# Substitutions in a minibinder against a CheW-like domain-containing protein

The target was a CheW-like domain-containing protein from Gammaproteobacteria.

Target sequence: MNQKFFNKFCTIERELSEEKGPFKLFALIELEEVPGQWDVVMSSKALPDRDMKTLRFVVNKIYAIVNQKEIVNVSRVIVLDVNEPFVIEIEKFLSRMHNPKEIFNCEIDELKIKQAHIIVSPVKDDAKILVNATTFNELVNRINQLENQHALQG

Starting minibinder sequence: MRPVYAFKFLPVEVPDASEEGHRRAFRAFLEALPPEFEVVEAVLRPQIIGGRTHVFVHAWTRRKDVQ

Predicted structure:
């Protein structure tokens, strides 16, 4: 995939999420049956899938950033409900695979995926560290000794 | 994936950008469209790719069984 093309969709995701709210899923998916083209797939509680105005808003954002030569690489733009089977199944798959940013040659919800780039994953990032109870209590005690404390910031 | 609405692109190679070329491109789009979907709105735009004439079908579609 062209890096400039990918970066434009990262920008589109950022602008959409800043205006409407966070995505559960935002991905570029190449289906085996449509080689060389990308489905732009997204899911968010803030983007109703039963509203054509929502889809038009998204498509207009894409056209504002992606030019005519690049749009030929897009097969379709779809908004899915957060409970749609594909969204559930890709979350399970990504979780099992330790939340990769790219996946290849897999089958999810009976769809044969040649590759996909995950811009926003429905899986929580494992890099967030949850301090165990003992360590947390030590931090709280140190903060209390410094005369009042801000809550432990995550 | 089972979206309620989808925006779809289909480039269709045609002999030329005539009215018949546009009609042929739209027919090809309709034949490729899953039968549970219908076109709400479409825009057809001619473009030359690799020295060959194409008509791009840009379409907003919806699933019939939702309305």
């Amino acid at each position: 995939m062209n890096q400039k093309f990918f970066n434009k969709f990262c920008t589109i995701e950022r602008e959409l999420s800043e205006e409407k709210g966070p995505f559960k899923l935002f991905a570029l998916i190449e289906l085996e049956e449509v080689p060389g083209q990308w489905d732009v797939v997204m899911s968010s509680k803030a983007l109703p899938d039963r509203d054509m105005k929502t889809l038009r808003f998204v498509v207009n954002k894409i056209y504002a950033i992606v030019n005519q030569k690049e749009i030929v690489n897009v097969s379709r733009v779809i908004v899915l409900d957060v409970n749609e089977p594909f969204v559930i199944e890709i979350e399970k798959f990504l979780s099992r695979m330790h939340n990769p940013k790219e996946i290849f040659n897999c089958e999810i919800d009976e769809l044969k995926i040649k590759q996909a780039h995950i811009i926003v994953s429905p899986v929580k990032d494992d890099a967030k560290i949850l301090v165990n109870a003992t360590t947390f209590n030590e931090l709280v005690n140190r903060i209390n000794q410094l005369e009042n404390q801000h809550a432990l910031q995550g | 994936m089972r979206p309620v609405y989808a925006f779809k692109f289909l480039p269709v190679e045609v002999p030329d950008a005539s009215e018949e070329g546009h009609r042929r491109a739209f027919r090809a789009f309709l034949e490729a469209l899953p039968p549970e979907f219908e076109v709400v709105e479409a825009v057809l735009r001619p473009q030359i790719i690799g020295g060959r004439t194409h008509v791009f079908v840009h379409a907003w579609t919806r699933r019939k069984d939702v309305q």

All structures described here were modeled, so every effect on binding should be read as a prediction and not as a measurement.

## Round 1: M1P

M1P was predicted to weaken binding, and the starting design remained the parent. Met1, in the binder's N-terminal loop, had rested against a hydrophobic patch formed by target Val41, Ile78, Leu80, Phe86 and Leu111. Proline no longer reached Val41 or Ile78, and binder Pro3 also lost contact with target Leu80. A long, flexible side chain can probably follow the contours of this patch better than a short ring tied to the backbone.

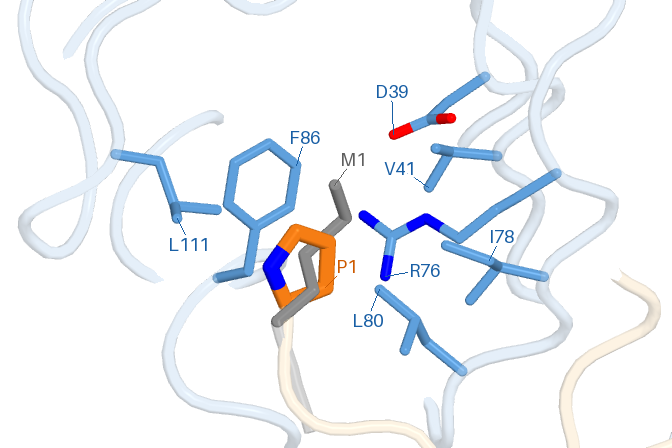
M1P, with the old side chain in gray, the new one in orange and target residues including Val41, Ile78, Leu80, Phe86 and Leu111 in blue. Dashes in these pictures mark polar contacts in a single prediction; a bond that most other predictions lack is treated as absent in the text.

## Round 2: K8R

The calculation favored K8R, and this variant became the parent. On the binder's first strand, lysine and arginine both lay against target Arg76, so the close approach of like charges persisted. Next door, binder Phe9 shifted its contact from target Val74 to Val72. The flat guanidinium groups of two arginines can stack despite their charge, which may have helped, although the contacts did not clearly explain the gain.

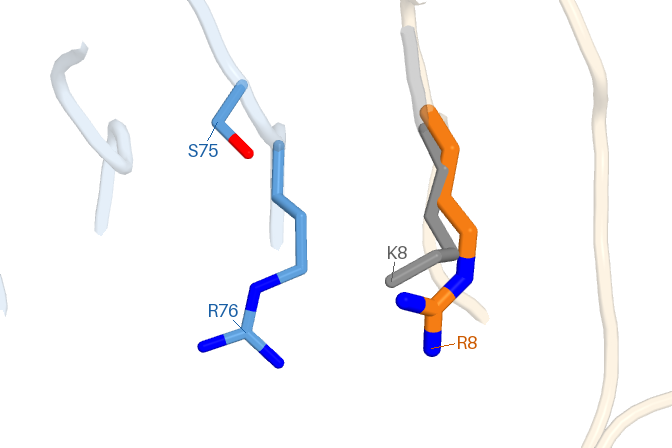
K8R beside target Ser75 and Arg76.

## Round 3: Q47D

Q47D left predicted binding essentially unchanged and was not carried forward. Gln47, on the binder's second strand, had only grazed target Gln68 and Lys69, and the shorter aspartate made no consistent contact. An acidic group might in principle have paired with Lys69, but no such salt bridge appeared in the model.

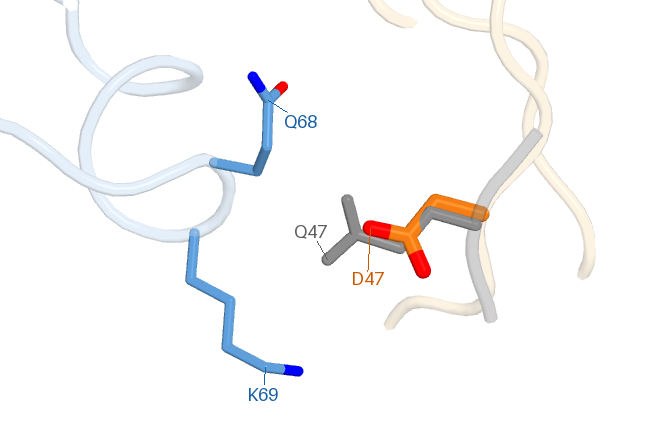
Q47D near target Gln68 and Lys69.

## Round 4: F9I

F9I was predicted to strengthen binding greatly, and it joined K8R in the parent. Phe9, on the binder's first strand, had leaned on target Ile71 and Val72. Isoleucine instead met Ile71 and Val74, while preserving the main-chain hydrogen bond with target Ser75. The smaller, branched side chain may have fitted this aliphatic surface better than a broad aromatic ring. Its preference for extended backbone conformations could also have steadied the strand where it paired with the target.

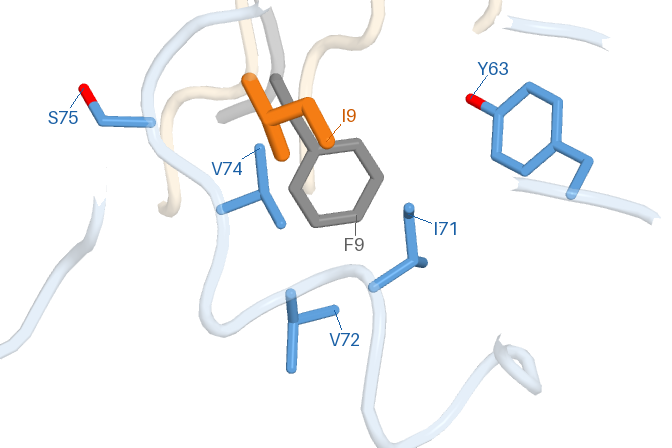
F9I among target Tyr63, Ile71, Val72, Val74 and Ser75.

## Round 5: P11Q

The calculation was indifferent to P11Q, so proline stayed. Pro11, farther along the binder's first strand, had made only glancing contact with target Gln37, and glutamine found no stable partner. Its amide offered hydrogen-bonding groups that proline lacks, but the target apparently made no use of them.

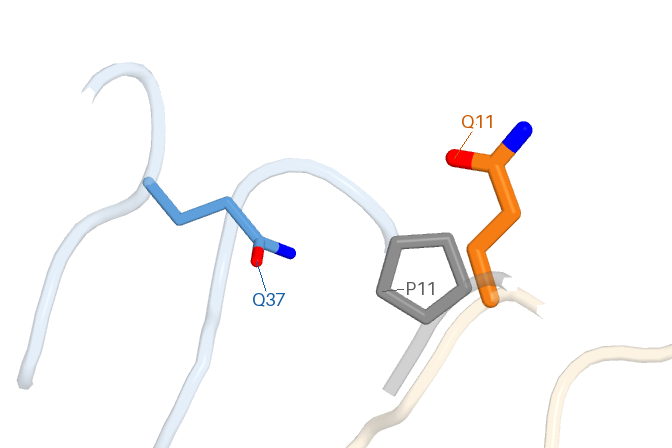
P11Q next to target Gln37.

## Round 6: I9N

I9N was disfavored by the calculation, and the parent kept isoleucine. Asparagine replaced the hydrophobic contacts with target Ile71 and Val74 by hydrogen bonds to the backbone of those same residues, and the main-chain bond to target Ser75 survived. An amide must give up bonds to water when it enters an interface, so the new bonds probably returned too little to compensate for the lost nonpolar packing.

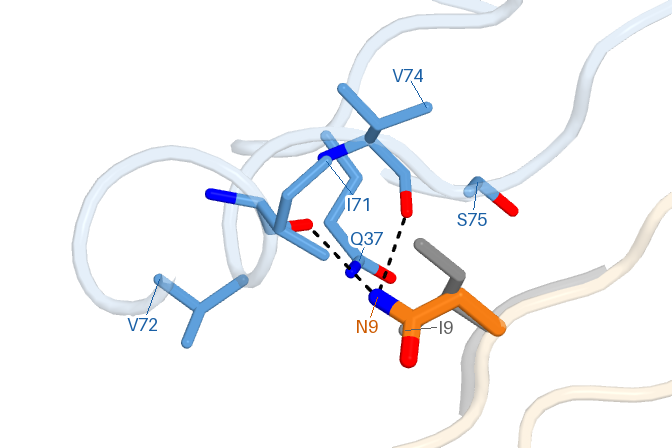
I9N with target Gln37, Ile71, Val72, Val74 and Ser75.

## Round 7: R2L

R2L had no appreciable effect on predicted binding and was set aside. In the binder's N-terminal loop, arginine and leucine alike only brushed target Glu84. Since removing the positive charge cost nothing evident, attraction between that charge and the glutamate seemed to contribute little.

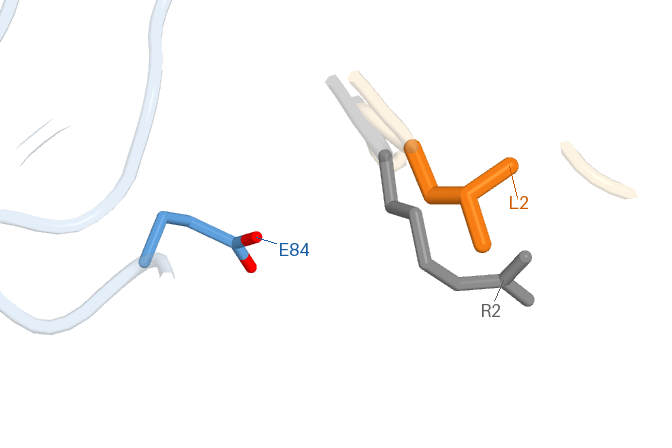
R2L alongside target Glu84.

## Round 8: Q47L

With Q47L, predicted binding stayed about level, and the parent was retained. Binder Gln47 had been in marginal contact with target Gln68, Lys69 and Val72, while leucine skimmed only Gln68 and Val72. Amide, acidic and hydrophobic side chains had now performed similarly here, as would be expected of a position at the rim of the interface.

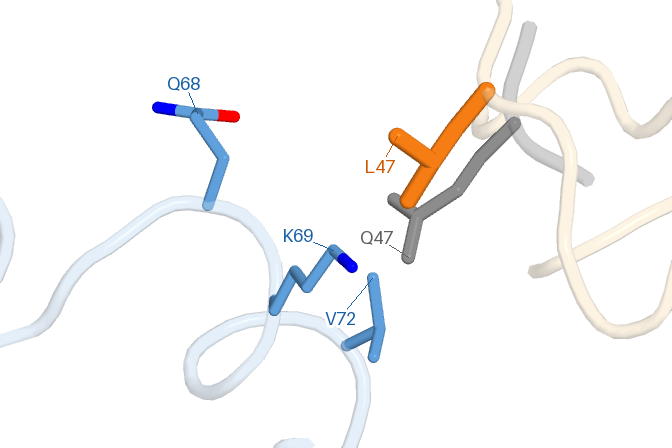
Q47L near target Gln68, Lys69 and Val72.

## Round 9: Y5F

Y5F was neither favored nor disfavored by the calculation, and tyrosine was kept. From the binder's first strand, either ring lay against target Arg50, Asp51 and Met52. Binder Phe7 also gained a contact with target Leu55, without evident benefit. The tyrosine hydroxyl therefore appeared dispensable, although this substitution did not test the need for the ring itself.

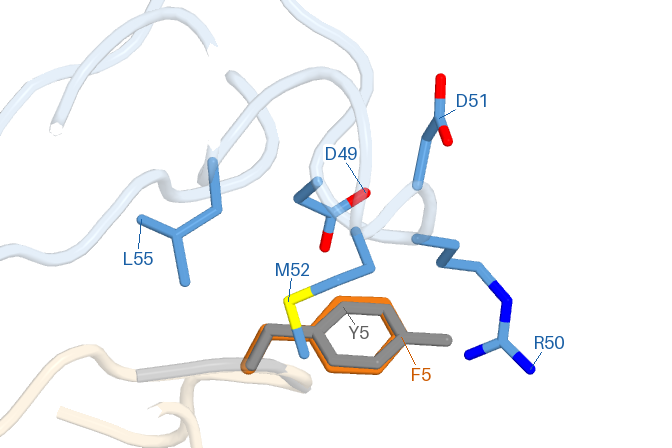
Y5F with target Asp49, Arg50, Asp51, Met52 and Leu55.

## Round 10: F56V

F56V was predicted to strengthen binding, giving a new parent with K8R+F9I+F56V. On the binder's third strand, valine contacted target Val72 just as phenylalanine had, and the differences appeared elsewhere. Binder Ile49 now also met Val72, binder Gln47 formed a hydrogen bond to the backbone of target Gln68, and binder Pro3 came against target Leu80. Removing the bulky ring may have allowed the surrounding binder surface to settle closer to the target, with valine still supplying a nonpolar contact and suiting the strand.

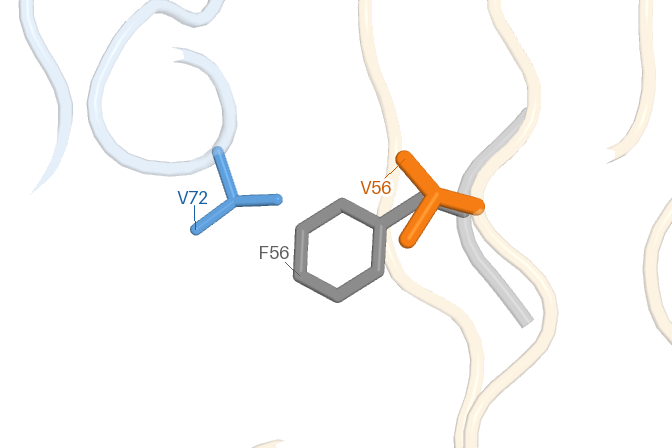
F56V beside target Val72.

## Round 11: A6T

A6T made little difference to predicted binding and was not adopted. Ala6, on the binder's first strand, had been just within reach of target Leu55, Val77 and Ile78. Threonine rested against target Arg76, and binder Phe7 picked up a contact with Leu55. There was evidently room for a slightly larger side chain, but the added contacts brought no computed advantage.

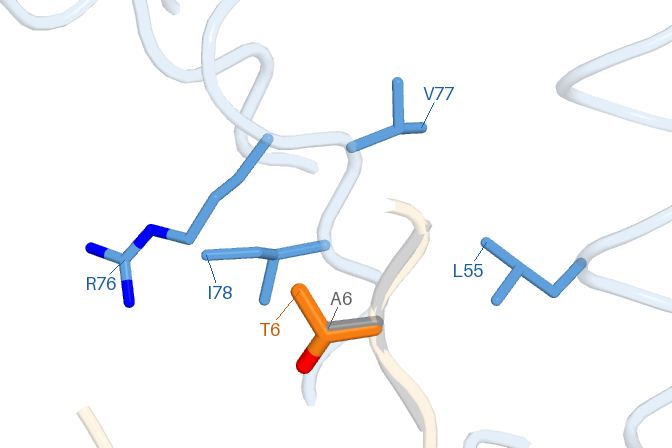
A6T among target Leu55, Arg76, Val77 and Ile78.

## Round 12: F7E

The calculation strongly disfavored F7E, and the parent stood. Phe7, on the binder's first strand, had nestled against target Val59, Tyr63 and Val77 and shared a main-chain hydrogen bond with Val77. Glutamate lost that bond and made only faint contact with target Leu55 and Val77.

The disruption spread in both directions along the binder: Arg2 lost its backbone hydrogen bond to target Glu84, Pro3 left target Leu80, and Ile9 left target Ile71. The cost of burying a carboxylate in a largely nonpolar site probably displaced this whole segment.

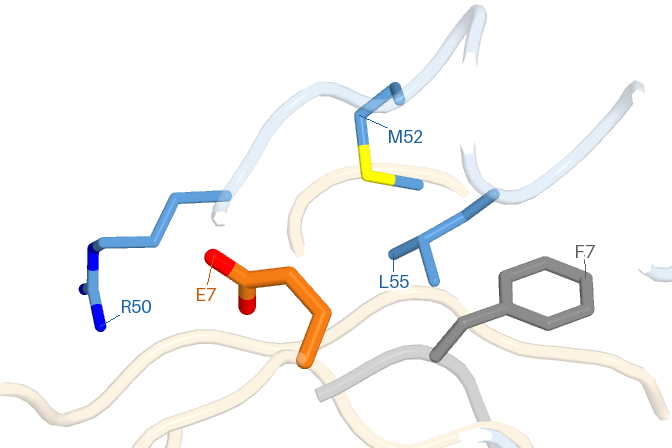
F7E, with the parent binder superimposed on the new pose, near target Arg50, Met52 and Leu55.

## Round 13: W60V

W60V was roughly neutral in the calculation, and tryptophan remained. Trp60, on the binder's third strand, had spanned the helical target residues Met52, Leu55, Arg56 and Val59, whereas valine reached only Met52. Binder Phe7 gained a contact with Leu55 and may have compensated in part. Even so, the contacts did not readily explain why losing so much packing cost so little.

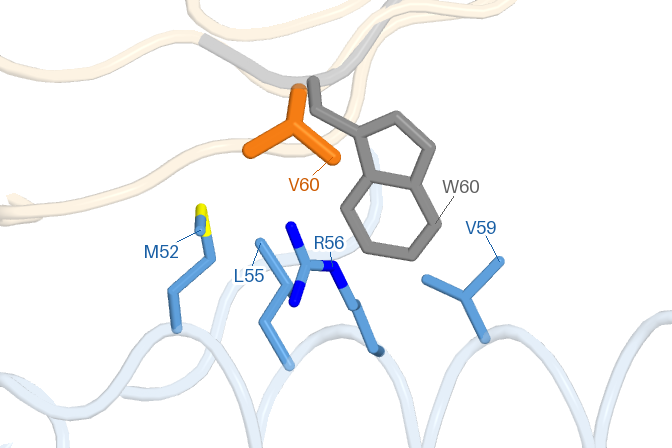
W60V facing target Met52, Leu55, Arg56 and Val59.

## Round 14: H58D

Predicted binding hardly moved with H58D, which was not retained. His58, on the binder's third strand, had both pressed against target Tyr63 and formed a hydrogen bond to it. Aspartate kept only the hydrogen bond, while binder Gln47 gained packing against target Gln68. A carboxylate was thus tolerated here, perhaps because it had a polar partner in the tyrosine hydroxyl.

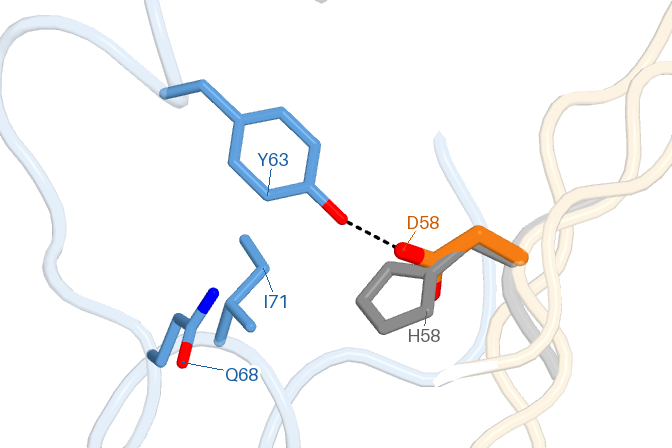
H58D with target Tyr63, Gln68 and Ile71.

## Round 15: M1K

M1K was predicted to weaken binding and was discarded. Lysine left the patch of target Val41, Ile78, Leu80, Phe86 and Leu111 that methionine had covered, and merely grazed target Glu84 and Pro85. Binder Arg2 also lost its backbone hydrogen bond to Glu84. Lysine is long and flexible like methionine, but its charged tip is poorly suited to a nonpolar surface. Together with M1P, this suggested that the position needed both reach and hydrophobicity.

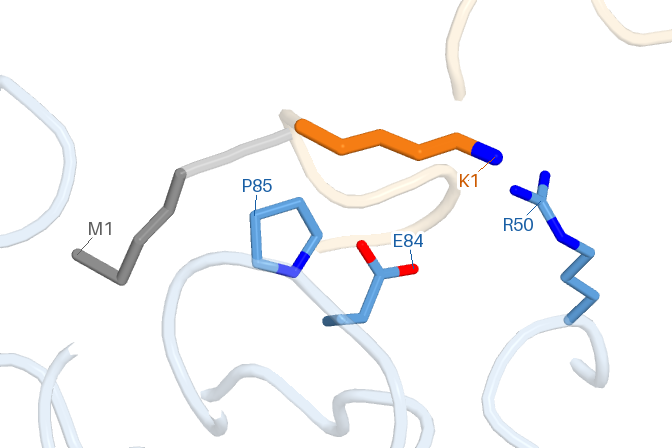
M1K, with the parent binder overlaid on the new pose, near target Arg50, Glu84 and Pro85.

## Round 16: W60F

The calculation showed no clear preference between W60F and the parent, which was kept. Phenylalanine preserved the tryptophan's contacts with target Met52, Leu55, Arg56 and Val59, and binder Phe7 again gained Leu55. A smaller ring could therefore cover the same helical face. Because valine had fared similarly without doing so, full coverage did not appear necessary.

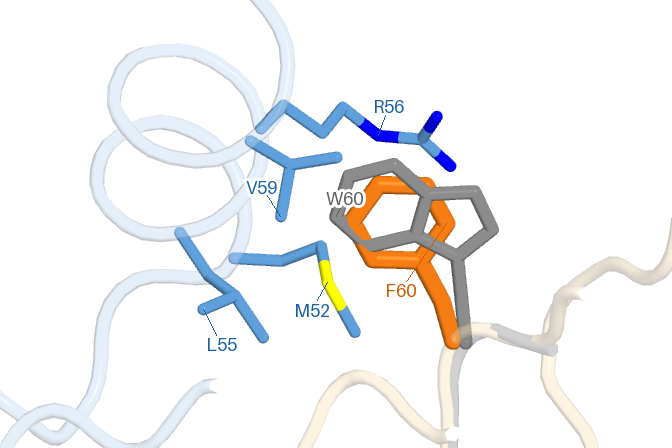
W60F facing target Met52, Leu55, Arg56 and Val59.

## Round 17: E41Q

E41Q was predicted to leave binding much as it was, and the parent kept glutamate. On the binder's second strand, the salt bridge from Glu41 to target Arg56 gave way to a hydrogen bond from glutamine. A neutral partner of similar shape seemed sufficient, possibly because the stronger attraction of an ion pair is offset by its greater cost of desolvation.

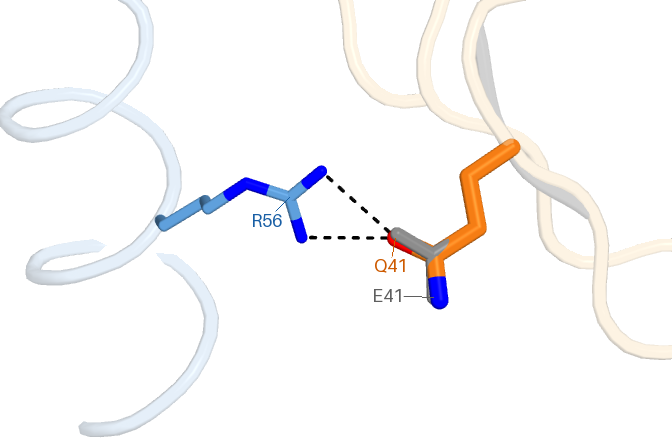
E41Q opposite target Arg56.

## Round 18: H58F

H58F produced no notable change in predicted binding and was not taken forward. Phenylalanine gave up the histidine's hydrogen bond to target Tyr63, but still lay against that residue and also reached target Ile71. Elsewhere, binder Arg8 lost its packing against target Arg76. Considered alongside H58D, the result suggested that this position could be served about equally by hydrogen bonding or by nonpolar contact.

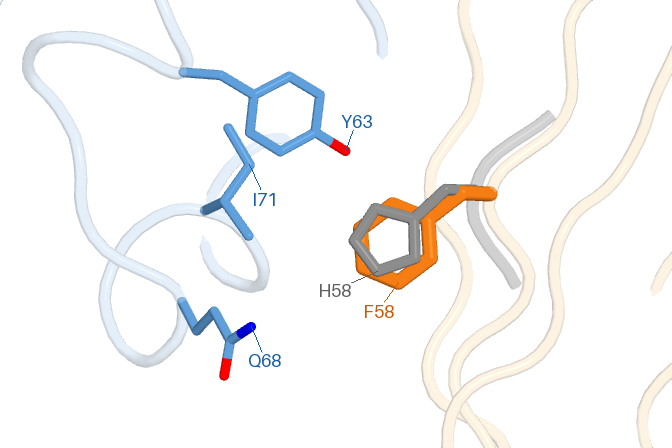
H58F with target Tyr63, Gln68 and Ile71.

## Round 19: F7D

F7D was predicted to weaken binding severely, so phenylalanine was retained. Aspartate kept the contact with target Val59 and the main-chain bond with target Val77, and it formed a hydrogen bond to target Tyr63. However, the ring's packing against Tyr63 and Val77 was gone. Binder Arg2 also lost its backbone bond to target Glu84, and binder Pro3 parted from target Leu80. Both acidic substitutions thus fared very poorly whether or not the bond to Val77 survived, pointing to the missing ring, the introduced charge or both as the likely cause.

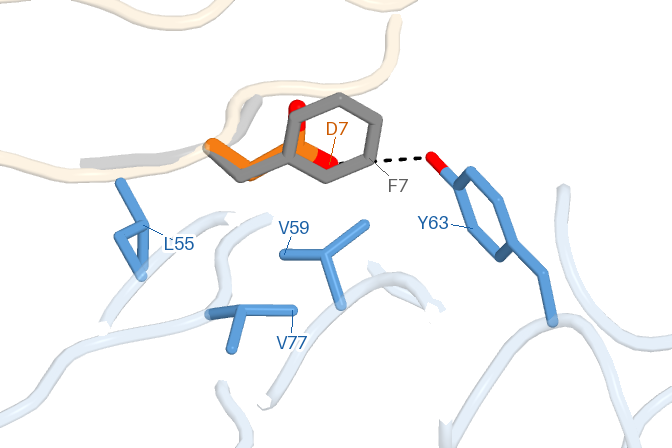
F7D among target Leu55, Val59, Tyr63 and Val77.

## The final design: K8R+F9I+F56V

The best design overall carried K8R+F9I+F56V and was predicted to bind far more strongly than the starting sequence, with F9I providing the largest step.

Final minibinder sequence: MRPVYAFRILPVEVPDASEEGHRRAFRAFLEALPPEFEVVEAVLRPQIIGGRTHVVVHAWTRRKDVQ

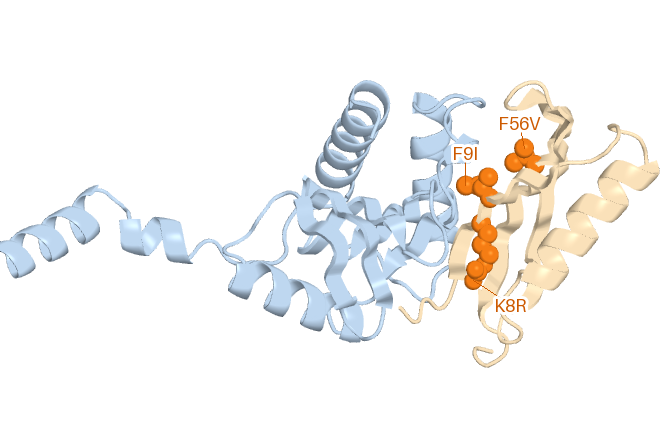
The whole final complex, with the target in pale blue, the binder in pale orange and the side chains of K8R+F9I+F56V as orange spheres.

## What the predictions favored against this target

The predictions favored a binder whose first strand paired with the backbone of target Ser75 and Val77, anchored by hydrophobic side chains at binder positions 1, 7 and 9. Position 1 did best with long, flexible methionine on the patch around target Ile78, Leu80 and Phe86. Position 7 did best with phenylalanine against target Val59, Tyr63 and Val77, although only acidic alternatives were examined. Position 9 preferred branched, aliphatic isoleucine against target Ile71 and Val74. Beyond these anchors, the calculation favored compact valine at binder position 56, next to target Val72, and arginine over lysine at binder position 8.

Binder positions 2, 5, 6, 11, 41, 47, 58 and 60 tolerated the substitutions tried, even though some of them made extensive contact. On these predictions, the choices to avoid in the binder were an acidic residue at position 7 above all, proline or lysine at position 1, asparagine at position 9, and a bulky phenylalanine at position 9 or 56, where smaller branched side chains served better.